Substitutions in a minibinder against a CBS domain-containing protein

The surface covered by this 93-residue minibinder is one helix of its target, a CBS domain-containing protein from Chloroflexota, together with neighbouring loop and strand residues. All structures and binding effects described here come from computational prediction, and none has been measured.

Target sequence: MEVLMNYHLTAQEIMQTEIASISGNASVREAVLAMRYNGTRSLLVFLSDDTKTYGIISYTDVVHKVLAEGKDASQVLVRSIATIPAHTILADTTIQYIAQVFREHNIGHAPVLDEKHRVIGVVSMTDLITEGISEPE

Starting binder sequence: SLTPAEQETLDKAKQIIDDAMRRMRQTTDMDEMSRIYKEALDKIEKLMDDFEAREGKPSLKLGKLVSKQISKGVNELNKLLAEQRALEAARRQ

Here is the predicted structure of the unmutated complex.
């Protein structure tokens, strides 16, 4: 079996372009439902009192900060456990560099920005693996 | 486009959220507002679980549309709670 290493691919080429989001004032229960129904493991987090800043919440945040702490997801606000501000990735960043950023910041998801700093997608560890390591047809 | 079963489920989810928002607007008790919204989420979760059991699989297309309805409801709840907290803070001054 021969494996292809697709290190040349960029964030823009591998990212998910359908971006799900949630208010920082929603509960973690609502975040989990939103992730389930949108088929995603992360959500962009927006703050009504700070429209210039956004965060990201993932399954990892919920596991570490809610489940491991024995908390009730319906009683925990998204903004209290999300990563705010989110760590971002530029659209032309290659898979190898994205992986280094994920390791350095201990993250598994990041918003992808274009040259005008607009959010155009979200890249994940799953995207890195699925797109970065493939088998030829 | 949605299947008839997906469309029916979406319509019910919309009704659940619309009813919840109407009921939340009819009270100034913040605990009651939160209970009404929690009941709506319980109903939506059951509705979606029943759909998936009946159809044999989840529908991503339906889920995204239902998630938008949930977001509509939580935005209304948060607006109403913020308004009530502001009124109570003003009364203490």

The target helix presents R29, E30, L33, R36, Y37 and N38. Binder helix 2 lies along it, setting acidic side chains against the two arginines, while binder helix 3 extends from target E18 and N38 to target N25 and A26. Each trial modifies the best design so far, called the parent, and is compared with it.

(1) The change E52->F replaces a helix 2 glutamate that forms a salt bridge with target R36. The variant ranks far worse. No reliable pose emerges, so the cause is uncertain, but a bulky, nonpolar ring may be unsuitable at this polar site.

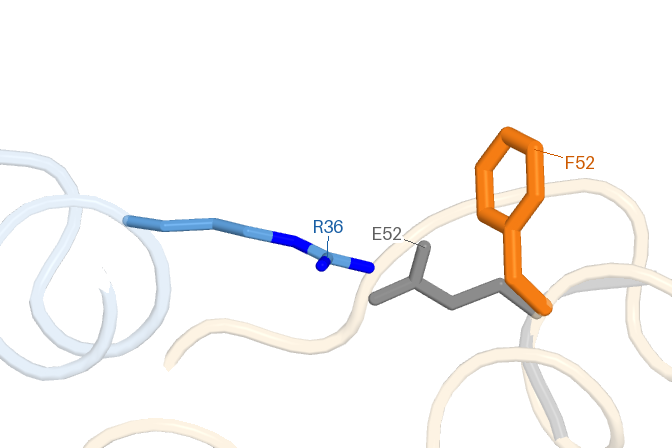
E52->F laid onto the parent's pose near target R36, with the old side chain gray, the new one orange and the target blue. The close-ups each come from a single predicted structure, whose polar contacts are dashed; a bond that most other predictions lack is treated as absent in the text.

(2) In Y37->F/N78->D, the binder's tyrosine on helix 2 rests against target E30, and its asparagine on helix 3 touches target N25 and hydrogen-bonds to that residue's backbone. The result is a predicted gain, and both changes pass into the new parent. F37 keeps the E30 contact without a hydroxyl, while D78 still touches and hydrogen-bonds to N25. A carboxylate may be the better acceptor here, although neither change can be credited alone.

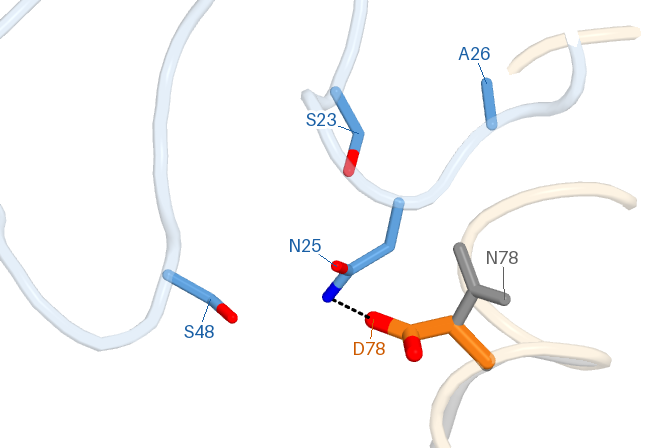
N78->D with target S23, N25, A26 and S48.

(3) K64->Y exchanges a helix 3 lysine that pairs with target E18 and lies against target N38. Predicted affinity is much lower. The tyrosine only grazes target Y37 and N38, and binder L60 also loses contact with N38. The likely cost is the salt bridge, which a neutral ring cannot supply, together with the packing around it.

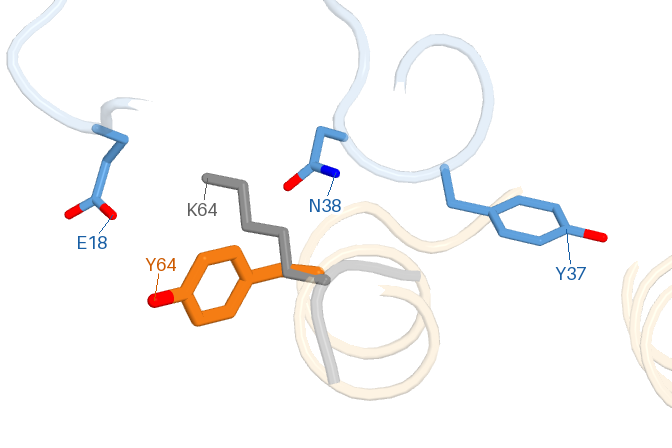
K64->Y with target E18, Y37 and N38.

(4) E45->R/I70->V alters both helices. In the parent, E45 bridges target R29 and R36 and touches L33, while I70 sits against target Y37. This is a far poorer predicted binder, and it cannot be placed on the target with confidence. An arginine between two target arginines is plausibly repelled, though the shorter valine may contribute.

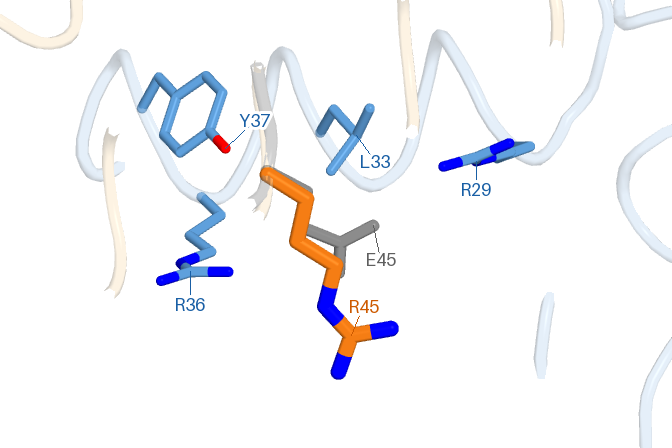
E45->R laid onto the parent's pose, with target R29, L33, R36 and Y37.

(5) D42->E/S67->T lengthens the aspartate paired with target R29 and adds a methyl group to the serine hydrogen-bonded to target N38. A large predicted loss follows. T67 keeps the hydrogen bond and meets target A34, but E42 hardly contacts R29. Binder K38 and L41 also part from R29, as binder V66 does from target Y37. Either enlarged side chain could be shifting the helices out of register.

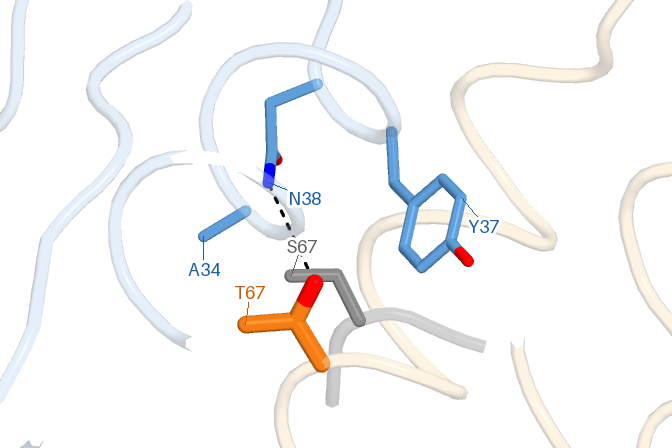
S67->T with target A34, Y37 and N38.

(6) D42->E/E45->D swaps the lengths of two acids, both paired with target R29, the second also contacting R36 and L33. The design ranks far below the parent and yields no dependable pose. Because the charge is unchanged, the result suggests that the exact placement of one or both carboxylates matters.

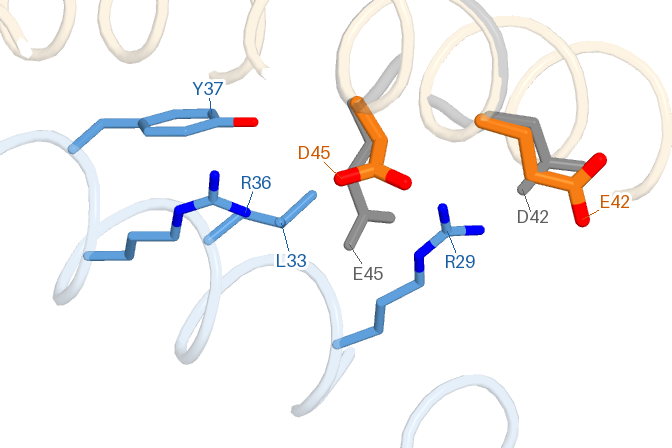
D42->E/E45->D laid onto the parent's pose, with target R29, L33, R36 and Y37.

(7) D49->E extends a helix 2 aspartate that forms a salt bridge with target R36. Predicted affinity is essentially unchanged, and the parent is kept. E49 finds no lasting partner, and binder E52 loses its own bridge to R36. These two ion pairs appear to add little, perhaps because water competes well for the charges.

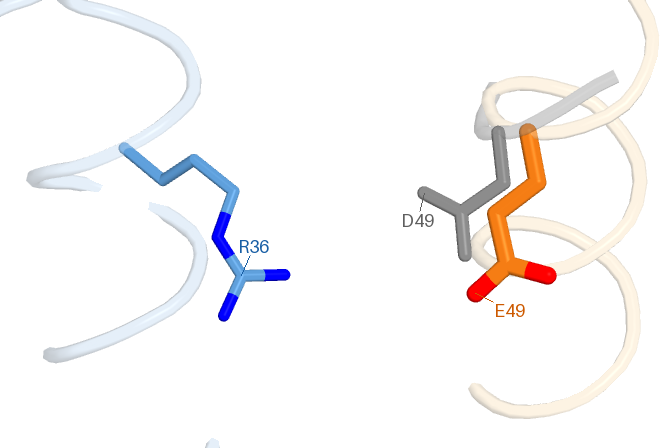
D49->E with target R36.

(8) L41->I/M48->F changes two hydrophobic residues on helix 2: the leucine lies against target R29, E30 and L33, and the methionine against target Y37. The variant is predicted to bind far worse. Its position on the target is unresolved, so contacts offer no explanation. Branching near the backbone or a rigid ring could disturb the fit, and this trial does not separate them.

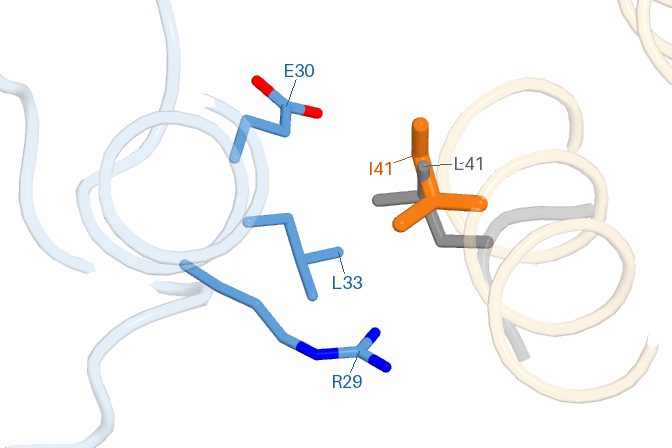
L41->I with target R29, E30 and L33.

(9) V74->R replaces a small helix 3 residue in contact with target A26 and E30. The variant ranks better and becomes the parent. R74 lies along target S23 and A26 and forms a salt bridge with E30, while binder L41 loses its contact with target R29 and binder D78 lets go of target N25. The arginine's long stem and charged tip seem to more than repay those losses.

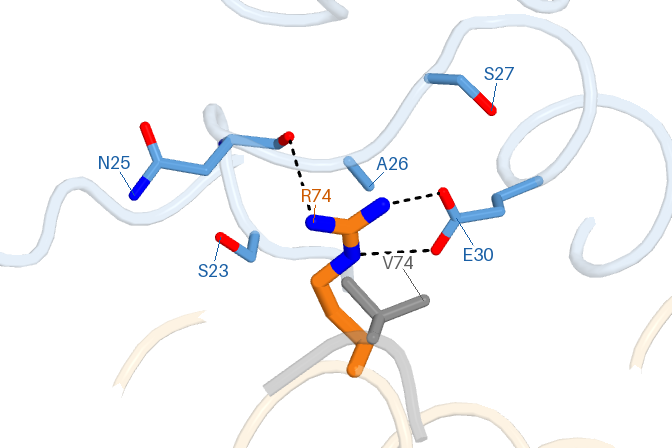
V74->R with target S23, N25, A26, S27 and E30.

(10) S34->D/I44->V involves two helix 2 residues, a serine with no persistent target contact and an isoleucine that only brushes target Y37. The ranking is about level, and neither change is retained. D34 likewise has no partner and V44 remains marginal, consistent with both positions lying outside the main interface.

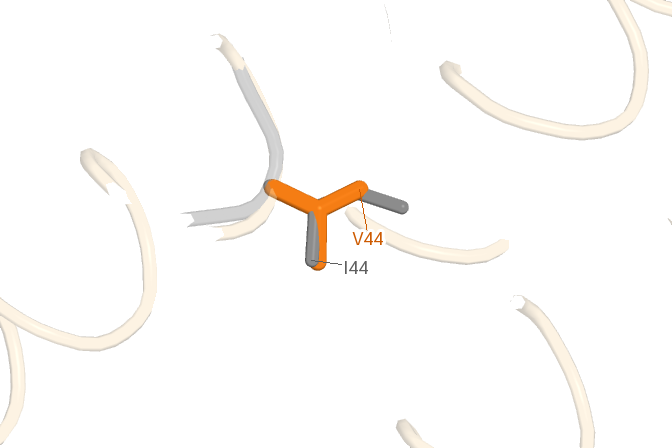
I44->V, with no target residue near enough to be drawn.

(11) E52->D/R74->Y shortens the acid paired with target R36 and replaces the arginine that bridges to target E30 and touches S23 and A26. The predicted loss is large. Y74 keeps the packing but not the salt bridge, and D52 has no stable contact. Binder D78 gains contacts with target N25 and S48, yet binder D42, D49 and V66 lose theirs with target R29, R36 and Y37, respectively. Removing the charge opposite E30 is a plausible cause, though it is not isolated here.

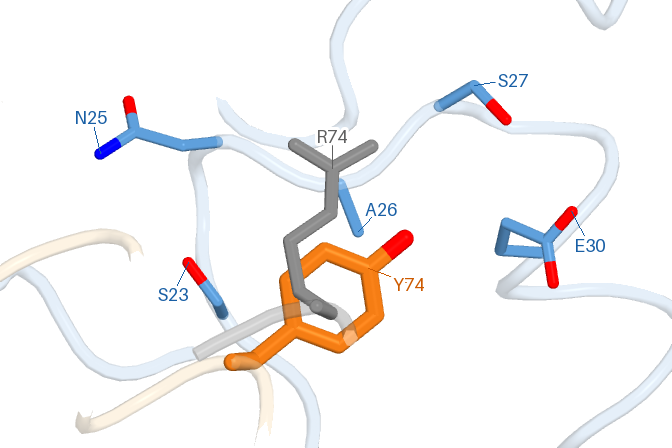
R74->Y with target S23, N25, A26, S27 and E30.

(12) L41->I is now made alone, in a parent whose leucine rests only on target E30. The variant is predicted to bind about equally well, and leucine stays. Isoleucine makes just glancing contact with target R29 and L33, so close packing here seems dispensable. This points toward M48->F as the difficulty in trial 8, although the parent has since changed.

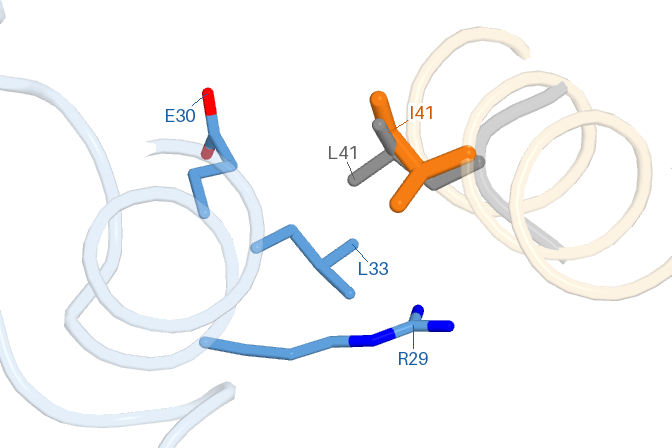
L41->I with target R29, E30 and L33.

(13) K64->N/I70->V shortens two helix 3 residues, the lysine that engages target E18 and N38 and the isoleucine on target Y37. The design is a poorer predicted binder. N64 scarcely reaches target Y37 and N38, V70 holds no steady contact, and binder L60 again leaves N38. The echo of trial 3 implicates the missing lysine, with reduced packing on Y37 as a possible further cost.

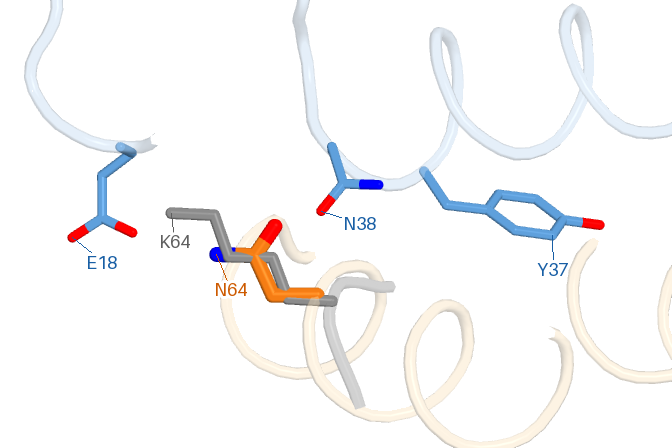
K64->N with target E18, Y37 and N38.

(14) M48->F/K64->W puts aromatic rings in place of the methionine on target Y37 and the lysine at target E18 and N38. It ranks far worse. F48 still meets Y37, but W64 only skims Y37 and N38, and the contact between binder L60 and N38 disappears. Three different replacements of the lysine thus remove the same contacts, although the phenylalanine may share responsibility here.

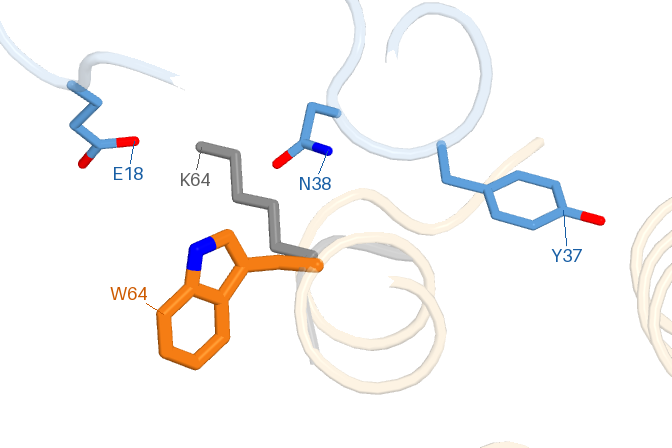
K64->W with target E18, Y37 and N38.

(15) L41->W/M48->H enlarges the leucine beside target E30 and substitutes a polar ring for the methionine on target Y37. Predicted affinity is far lower, and no trustworthy complex is obtained. Crowding by tryptophan and weaker hydrophobic contact by histidine are both reasonable explanations.

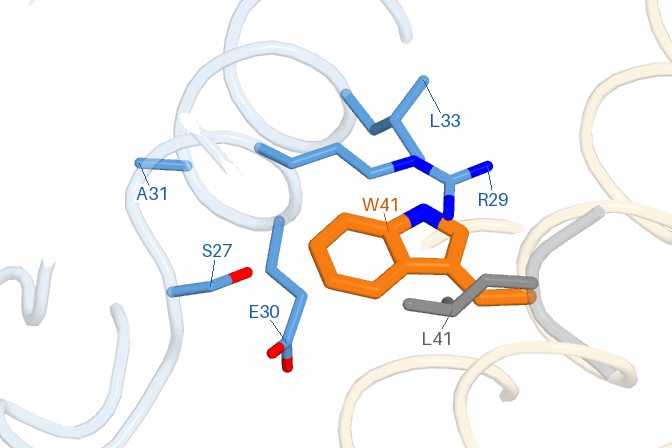
L41->W laid onto the parent's pose, with target S27, R29, E30, A31 and L33.

(16) M48->E, made alone, turns the methionine against target Y37 into an acid of similar length. The outcome is a large predicted loss. With no well-defined pose the contacts are unknown, but covering a carboxylate with an aromatic ring would be costly. The position probably needs nonpolar character and, given the earlier ring substitutions, perhaps flexibility too.

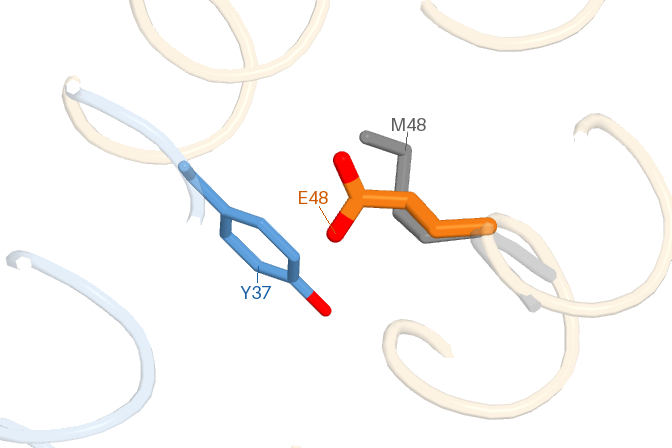
M48->E laid onto the parent's pose, with target Y37.

(17) D42->W/E52->Y replaces the acids paired with target R29 and R36, respectively, by aromatic residues. The variant is predicted to bind worse. W42 makes only slight contact with R29, and Y52 has no consistent partner. Aromatic rings can stack against arginine, but neither appears to do so here, and their separate effects are unknown.

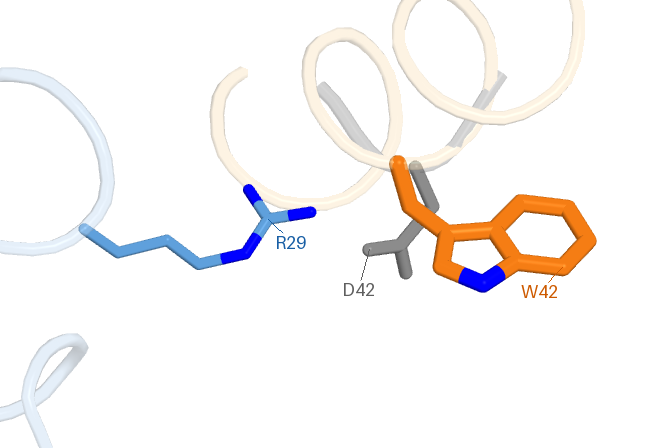
D42->W with target R29.

(18) E52->D, on its own, shortens the glutamate that pairs with target R36. It ranks about the same as the parent, which is retained. The aspartate still reaches R36, so either length seems acceptable. Since trial 11 has the same parent, its loss is best attributed to R74->Y, alone or in combination with this change.

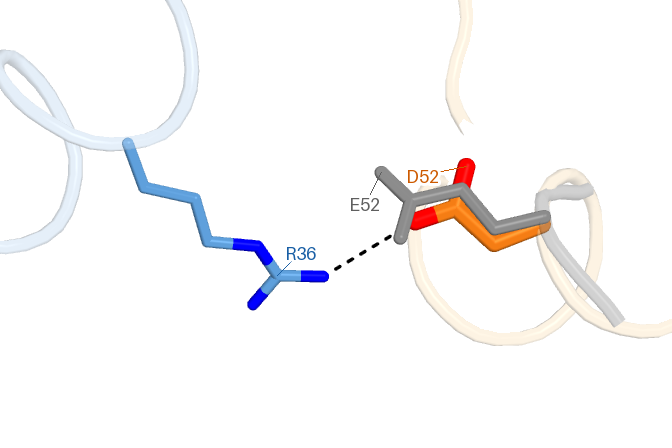
E52->D with target R36.

(19) E52->Q keeps the shape of that glutamate but removes the charge it offers target R36. There is no appreciable predicted gain or loss, and the parent stands. Q52 makes no sustained contact, while binder E45 picks up a salt bridge with R36, possibly in compensation. The loss in trial 1 therefore more likely reflects the phenylalanine than the missing charge.

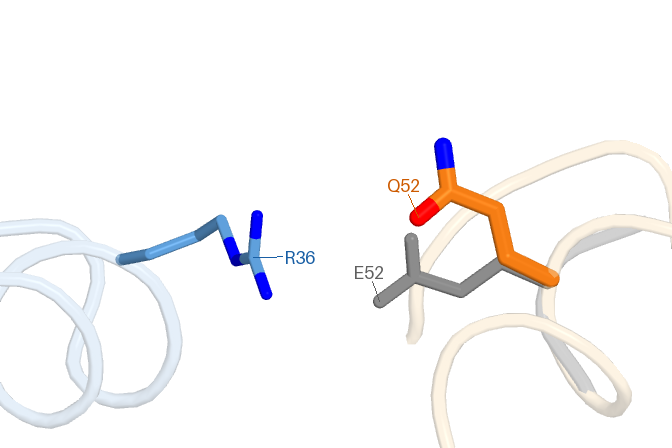
E52->Q with target R36.

The best design overall comes from trial 9 and carries Y37->F/V74->R/N78->D. It ranks far better than the starting design, and its interface is predicted with confidence.

Final binder sequence: SLTPAEQETLDKAKQIIDDAMRRMRQTTDMDEMSRIFKEALDKIEKLMDDFEAREGKPSLKLGKLVSKQISKGRNELDKLLAEQRALEAARRQ

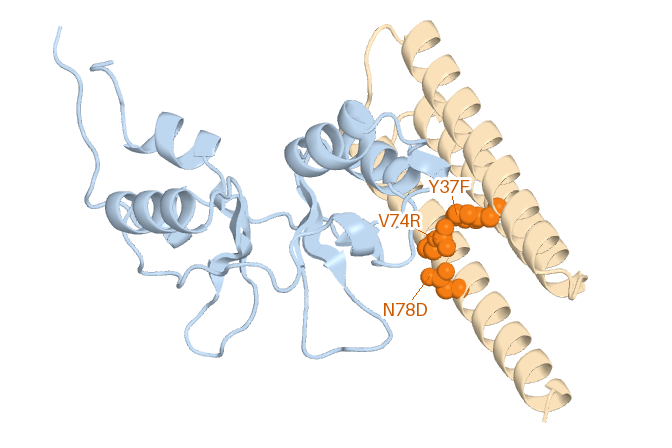
The final complex, with the target pale blue, the binder pale orange and the side chains changed by Y37->F/V74->R/N78->D as orange spheres.

The predictions favor a binder with a long, positively charged side chain toward each end of the helix 3 contact: K64 opposite target E18, and R74 opposite target E30 and along S23 and A26. Between them, target Y37 is best met by nonpolar, non-aromatic residues, with M48 the best supported and V66 and I70 alongside, while binder L60 and S67 engage target N38. On helix 2, the favored arrangement keeps D42 and E45 at their original lengths facing target R29, although that evidence comes entirely from paired changes. Binder F37 and D78 are likewise supported only as a pair.

There is more latitude elsewhere on the binder, where position 41 accepts isoleucine, 49 accepts glutamate, 52 accepts aspartate or glutamine, and 34 and 44 tolerate modest changes. The predictions argue against removing either positive charge at 64 or 74, placing an acid at 48, or introducing phenylalanine at 52. Less directly, they also disfavor a positive charge between the target's arginines and additional bulky rings along the contact face of helix 2.